Engineer: The target is a DUF1905 domain-containing protein from Actinomycetes: MSERPTYEFDAPLWRWDARKADSWVFASLPTDVADDVLEVAGGVTRGFGSVRVEVTLGGSVWRTSVFPDDEARTFVLPLKKAVRRAESVDVGDTVRLRLELVDVDLGG

The starting nanobody, numbered sequentially along its chain, is: QLQLVESGGGLVQAGGSMRLSCAASRNIGIDYMGWHRQAPGKQRELVAKISPFSTYYADSVKGRFTISRDNTKNTVYLQMNSLKVEDTAVYYCAAEDILSTPFYWGQGTQVTVSS

Modelled complex:
Amino acid sequence: MSERPTYEFDAPLWRWDARKADSWVFASLPTDVADDVLEVAGGVTRGFGSVRVEVTLGGSVWRTSVFPDDEARTFVLPLKKAVRRAESVDVGDTVRLRLELVDVDLGG
Amino acid sequence: QLQLVESGGGLVQAGGSMRLSCAASRNIGIDYMGWHRQAPGKQRELVAKISPFSTYYADSVKGRFTISRDNTKNTVYLQMNSLKVEDTAVYYCAAEDILSTPFYWGQGTQVTVSS
């Protein structure tokens, strides 16, 4: 039986680099969630410390990665425009997210 | 789609300095970029990374190495000071596209620190 670590939390949406051709919207993981993610996924991080996840927001489910923000001691989750449109959310909203770590199996 | 070319490696005496460059084939403003190294007989290890949000350094290089980027030249730099023989390795530039998550490696450049 596969058991993937799962987290639910609220996070405000924020925008990065509004001066670029495309702006991106992110959610930051609460630091307690980020600490647990690092503890359980530290051996399976990719590249520069990213962790693969499956995300649920409302009716949308998709796979992506969360990326470390070392100075804030957390991870950031990019939210693509298509998801934001489908769920009618944007910068300044607080959203309820469910994250599953896809590369971690807590039990067999 | 993204090509990374390292330069600046070579031979240097312990205590010396060296600057590595990594030229990217496209704009790198939103990517995570950094340097890994692989010494003979060892696994490749992260040395330093730079992102839109922060920088990171391995404990073994903190205070001696500085990562920076020049987006006008699509280039990431690693300034290496106070070099030690243990810093001898092939240094690889790497990038991770935060939007689509492919990971790219450069060809590597040899750094040799002699005592």

Analyst: All structures and outcomes here are a model's predictions, plausible but not confirmed by measurement.

Engineer: What do D31N and T101G do to the nanobody?

Analyst: Predicted affinity is about the same, so the starting design remains the running best. Neither Asp31 nor Asn31 makes steady contact. Thr101 only grazes the target's Arg46 and Ser65, and glycine grazes just Arg46.

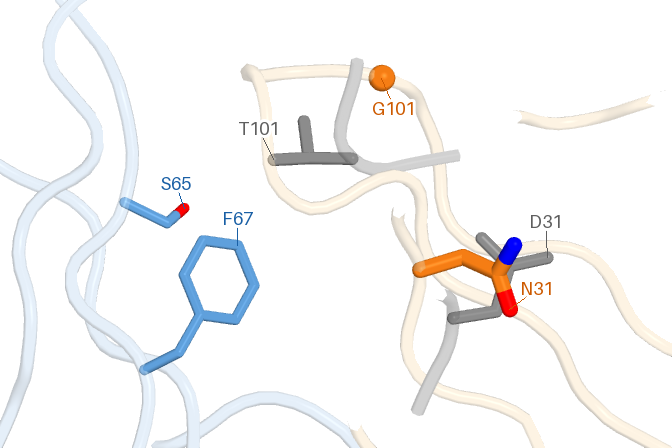
D31N and T101G, with old side chains in gray, new ones in orange, and the target's Ser65 and Phe67 in blue. Each close-up shows one of several predicted models, with close polar atoms joined by dashes; some don't hold up in repeat predictions, and the text doesn't count them.

Engineer: What about M33V with L99A?

Analyst: There is no real predicted change, and neither is kept. Either residue at 33 only brushes the target's Phe48, while alanine at 99 still rests on the target's Trp24. The binder's His36 adds a hydrogen bond to the backbone of target Gly47, without evident benefit.

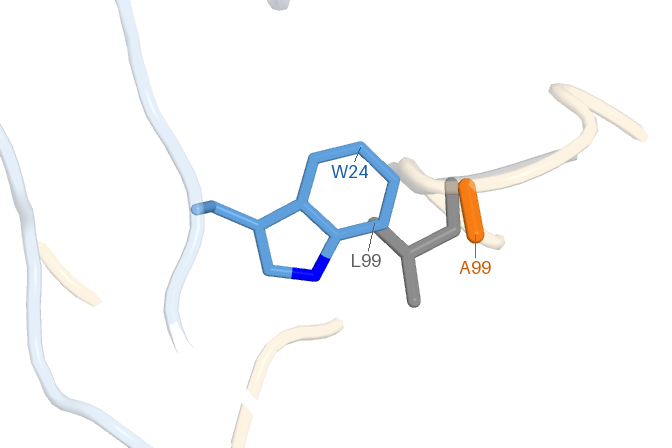
L99A beside the target's Trp24.

Engineer: And D97S, in CDR3?

Analyst: Predicted affinity increases, making this mutant the running best. Asp97 has no steady contact and serine merely skims the target's Phe67, so the contacts don't explain the gain.

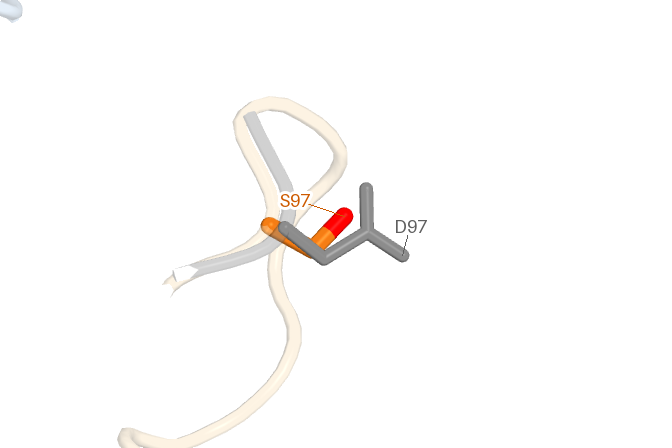
D97S, with no target residue near enough to draw.

Engineer: How does E96Q with L99P fare?

Analyst: It gives a predicted loss and is set aside. At 96, glutamine keeps glutamate's packing on the target's Phe48 and Phe67 and its hydrogen bond to the Phe48 backbone, but loses the bond to target Ser50. Proline at 99 keeps the target's Trp24 and adds Pro78 and Lys80. The missing bond may matter, though neither mutation is isolated.

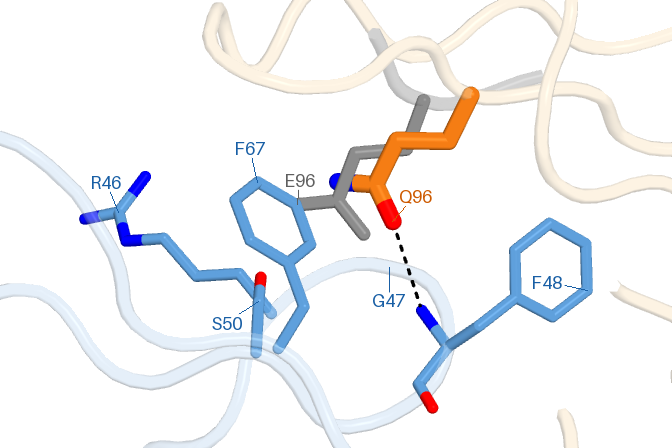
E96Q among the target's Phe48, Ser50 and Phe67.

Engineer: And L99P with T101A?

Analyst: This pair brings a predicted gain and becomes the running best. Where leucine meets only the target's Trp24, Pro99 also meets Pro78, and its backbone hydrogen-bonds to target Thr64. Ala101 lies against the target's Phe67, whereas threonine has no steady partner. The binder's Ile30, Glu96 and Ile98 also gain packing. The loop may sit better on this aromatic surface, but the credit belongs to the pair.

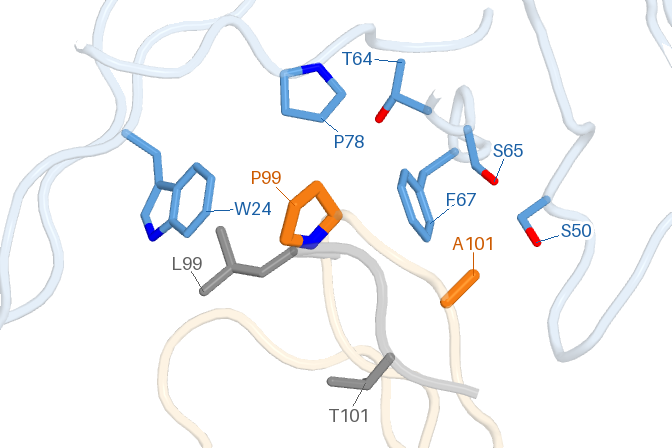
L99P and T101A with the target's Trp24, Thr64, Phe67 and Pro78.

Engineer: What does I98V do?

Analyst: Predicted affinity holds level, and Ile98 stays. The shorter valine keeps the target's Phe67 and Pro78 but lets go of Trp24 and Phe26. A new backbone hydrogen bond between binder Pro99 and target Ser65 may compensate.

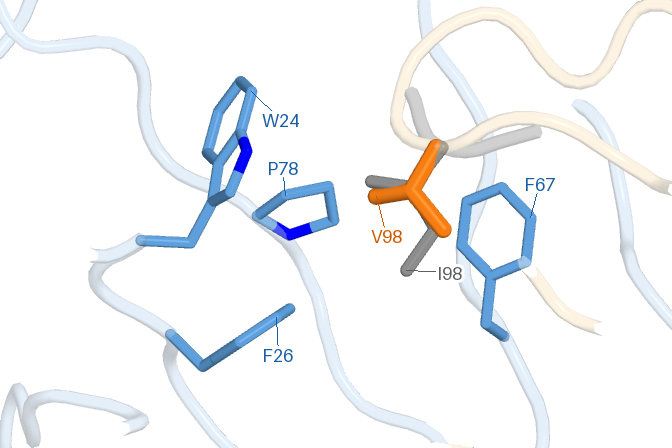
I98V with the target's Trp24, Phe26, Phe67 and Pro78.

Engineer: And Y56I, in CDR2?

Analyst: Predicted affinity increases, and the mutation joins the running best. Tyrosine hardly reaches the target's Asp70, while isoleucine settles against it, perhaps because a compact, branched side chain fits there more easily than a ring.

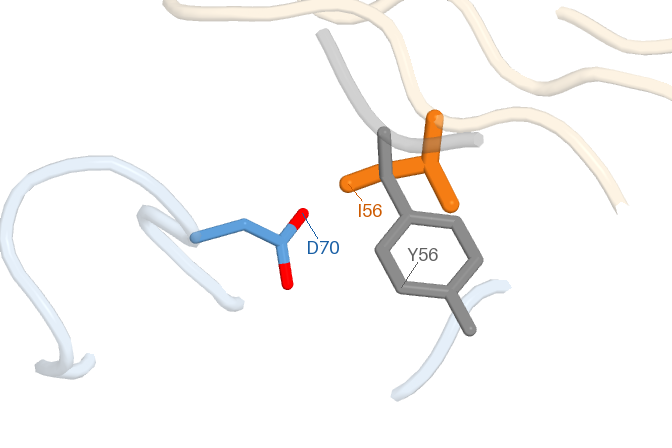
Y56I beside the target's Asp70.

Engineer: What happens with E96Q and P102A?

Analyst: The result is a predicted gain, and both are carried forward. Here Gln96 keeps all of glutamate's contacts, including the bond to the target's Ser50. Neither residue at 102 makes steady contact. The binder's Ile98 loses the target's Trp24 and Phe26, and binder Pro99 loses its bond to target Thr64, so the contacts leave this gain unexplained.

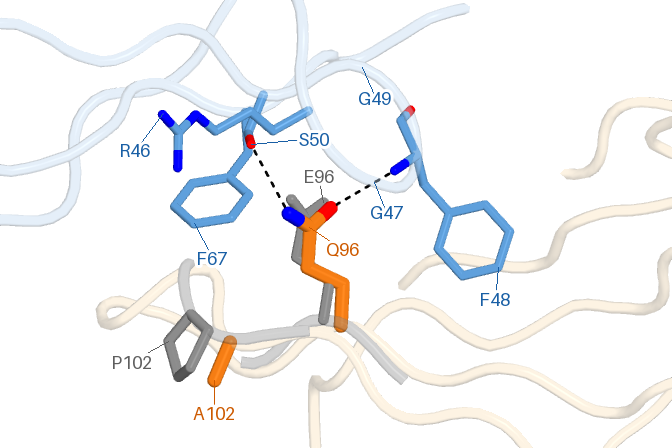
E96Q and P102A with the target's Gly47, Phe48, Ser50 and Phe67.

Engineer: How about A101I with F103R?

Analyst: Predicted affinity decreases sharply, and the pair is dropped. In the running best, Ala101 touches the target's Phe67, and Phe103 covers the target's Gly47 and Phe48. The mutant cannot be placed reliably. Crowding at 101 or a charge replacing the ring at 103 could each be responsible.

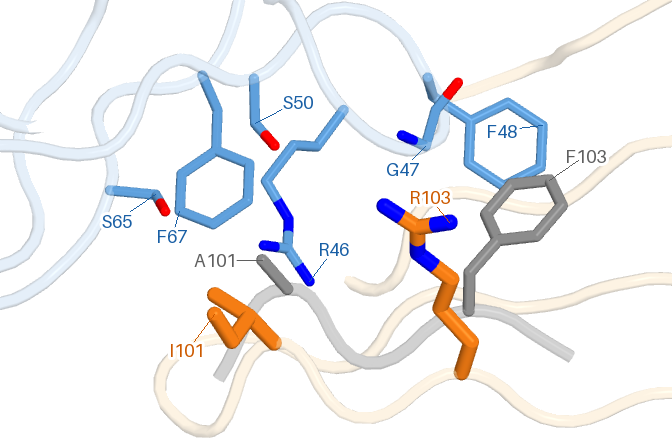
A101I and F103R with the target's Gly47, Phe48 and Phe67.

Engineer: And I98T?

Analyst: That is a large predicted loss, so isoleucine stays. Ile98 sits on the target's Phe67 and Pro78, while the mutant's binding position is uncertain. Threonine is about the size of the valine tolerated earlier, which suggests that its polar hydroxyl is ill-suited to this hydrophobic patch.

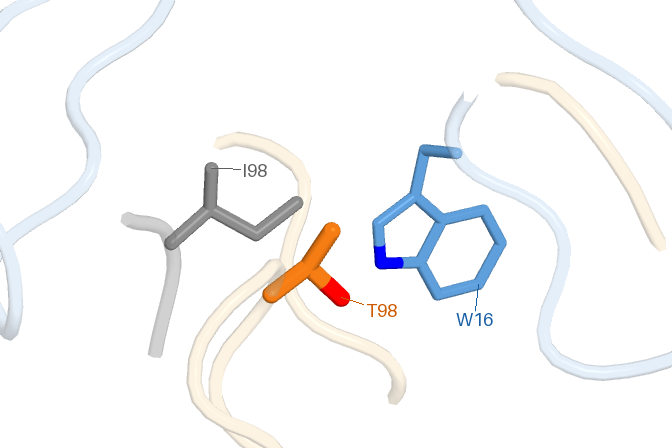
I98T with the target's Trp16, the old binder overlaid on the mutant's pose.

Engineer: What do S54T and P99L do together?

Analyst: Predicted affinity decreases, and neither is kept. Position 54 shifts its contact from the target's Glu71 to Asp70. Leu99 holds the target's Trp24 but not Pro78. The binder's Ile98 trades target Pro78 for Phe26, and binder Ala101 leaves target Phe67, so proline may be shaping the loop for its neighbors.

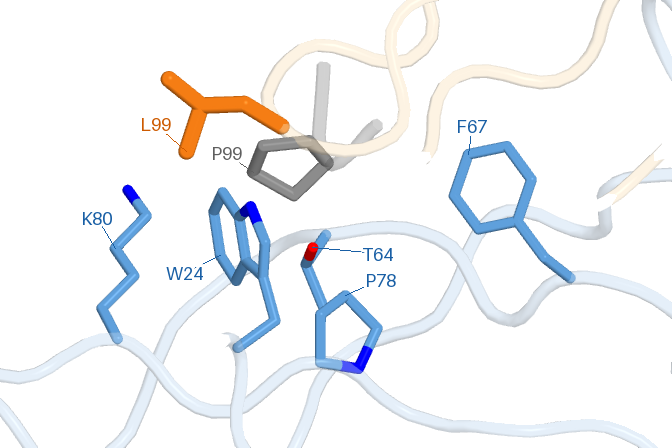
P99L with the target's Trp24, Phe67 and Pro78.

Engineer: What about F53Y?

Analyst: It is a predicted loss, and Phe53 remains. Phenylalanine nestles among the target's Trp14, Trp16, Phe26, Asp69 and Val76, whereas tyrosine loses Phe26 and Val76. The added hydroxyl probably keeps the ring from seating fully in this largely nonpolar pocket.

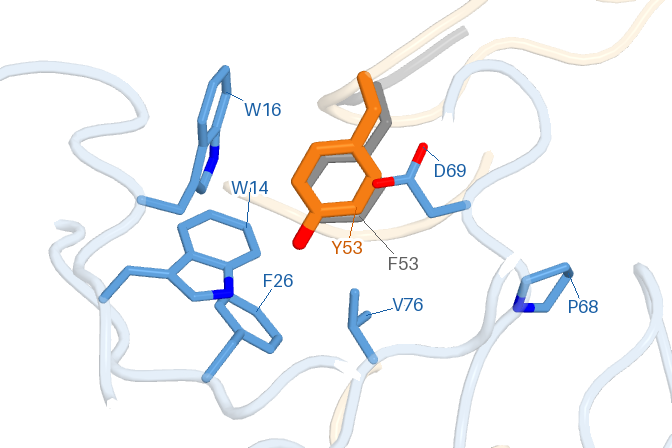
F53Y among the target's Trp14, Trp16, Phe26, Asp69 and Val76.

Engineer: And Q96E with P99L?

Analyst: The running best stands, because predicted affinity decreases. Glutamate makes the same contacts as glutamine. Leu99 keeps the target's Trp24 but swaps Pro78 for Lys80. The binder's Ile98 moves from target Pro78 to Trp24 and Phe26, and binder Ala101 again loses target Phe67. That points toward the missing proline, although the restored charge could contribute.

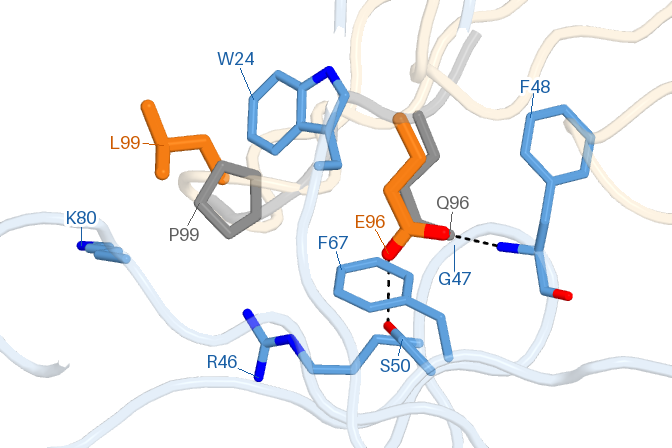
Q96E and P99L with the target's Trp24, Phe48, Ser50, Phe67 and Lys80.

Engineer: How does Y32W, in CDR1, fare?

Analyst: A predicted loss follows, so Tyr32 stays. Both rings lie against the target's Phe48, Phe67 and Pro68, but only tyrosine hydrogen-bonds to the Pro68 backbone. Its hydroxyl seems to be worth more than a larger ring.

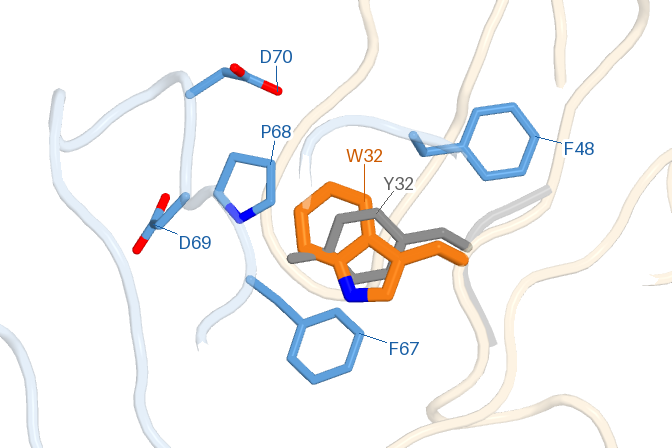
Y32W with the target's Phe48, Phe67 and Pro68.

Engineer: And S54Y?

Analyst: Predicted affinity decreases, and serine is retained. Ser54 touches only the target's Glu71. Tyrosine spreads along the target from Pro68 to Glu71, hydrogen-bonding to Asp70 and the Pro68 backbone. These richer contacts don't account for the loss.

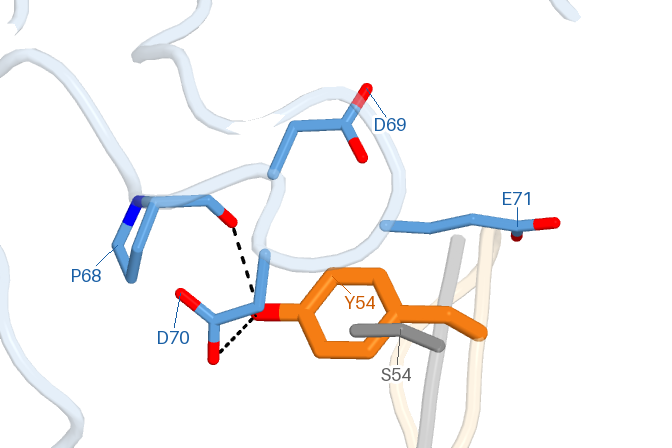
S54Y with the target's Pro68, Asp69, Asp70 and Glu71.

Engineer: What does A95V do?

Analyst: It leaves predicted affinity essentially unchanged and is not kept. Alanine and valine alike only brush the target's Phe48.

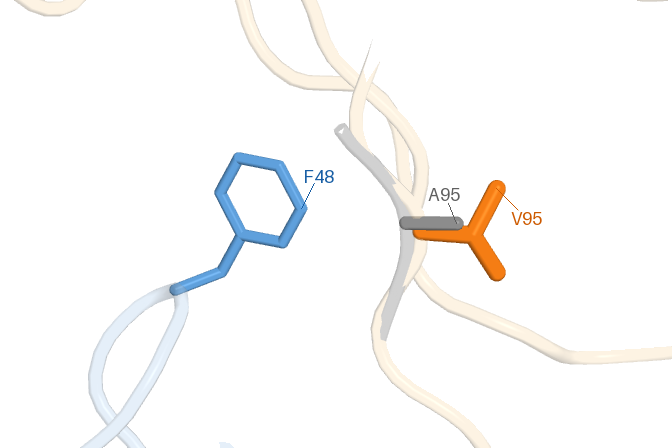
A95V near the target's Phe48.

Engineer: How about I56N with P99L?

Analyst: This mutant shows a predicted loss and is discarded. Asn56 gives up most of isoleucine's contact with the target's Asp70. Leu99 retains target Trp24, but it and binder Ile98 lose target Pro78, while binder Ala101 comes off target Phe67. Either mutation could be at fault.

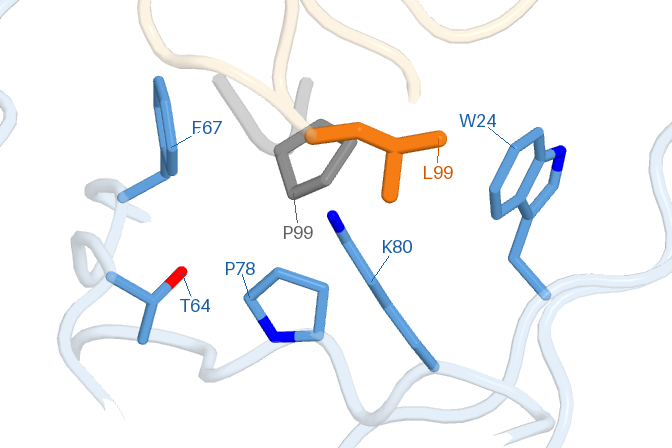
P99L with the target's Trp24, Phe67 and Pro78.

Engineer: And Q96I?

Analyst: Predicted affinity decreases steeply, so Gln96 stays. Isoleucine preserves the packing on the target's Gly47, Phe48 and Phe67, but its side chain cannot hydrogen-bond to the Phe48 backbone or Ser50. Those bonds appear to be what this position chiefly supplies.

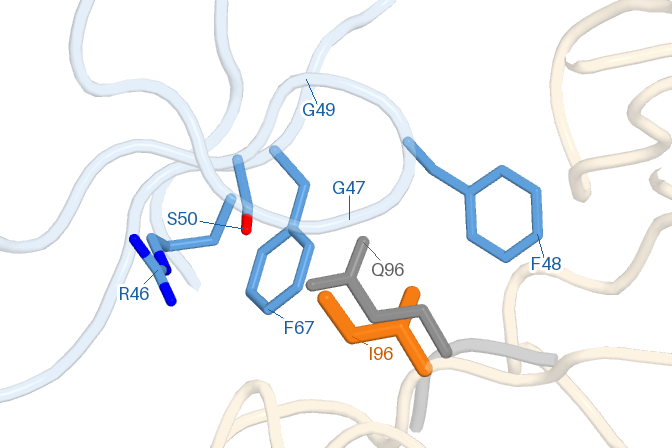
Q96I among the target's Gly47, Phe48, Ser50 and Phe67.

Engineer: What about S54A?

Analyst: Predicted affinity is much the same, and the running best keeps serine. Alanine only grazes the target's Asp70 and Glu71, suggesting that serine's closer contact with Glu71 contributes little.

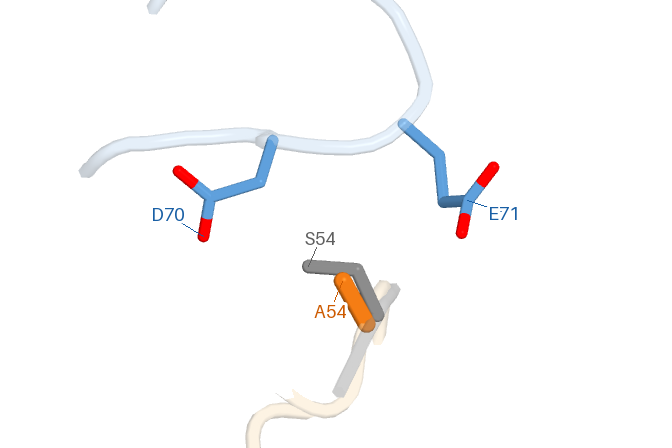
S54A beside the target's Asp70 and Glu71.

Engineer: Which design is best overall?

Analyst: The one carrying Y56I, E96Q, D97S, L99P, T101A and P102A. It shows a large predicted gain over the start, and its interface is modelled with confidence. Its sequence is: QLQLVESGGGLVQAGGSMRLSCAASRNIGIDYMGWHRQAPGKQRELVAKISPFSTIYADSVKGRFTISRDNTKNTVYLQMNSLKVEDTAVYYCAAQSIPSAAFYWGQGTQVTVSS

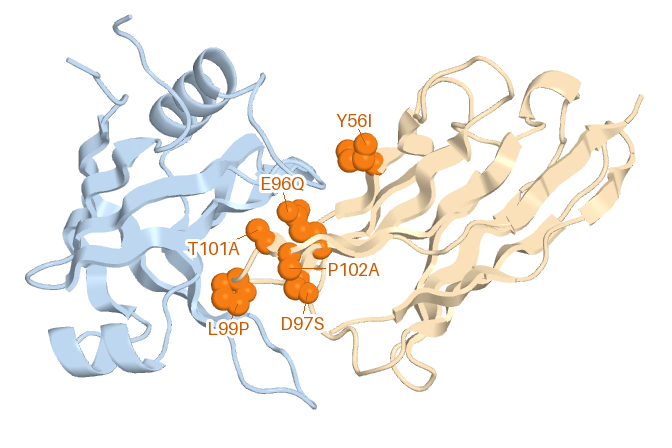
The final complex, with the target pale blue, the binder pale orange, and side chains that differ from the start as orange spheres.

Engineer: So what does this target want from a binder?

Analyst: The predictions favor covering its aromatic residues while supplying a few well-placed hydrogen bonds. The target's Phe48 is surrounded by the binder's Tyr32, His36, Leu46, Lys49, Ala94, Gln96 and Phe103, with Lys49 also forming a salt bridge to target Asp70. Binder position 32 does better with tyrosine's hydroxyl, and 96 with a polar side chain that bonds to both the target's Phe48 backbone and Ser50.

Elsewhere on the binder, they favor phenylalanine at 53, isoleucine at 56, serine at 97, isoleucine or valine at 98, and Pro99 together with Ala101. Position 54 suits a small residue such as serine or alanine.

They disfavor hydroxyls at 53 and 98, a nonpolar residue at 96, tryptophan at 32, tyrosine at 54, and the pairing of Ile101 with Arg103. Every mutant that restores Leu99 also loses predicted affinity, though always alongside another mutation.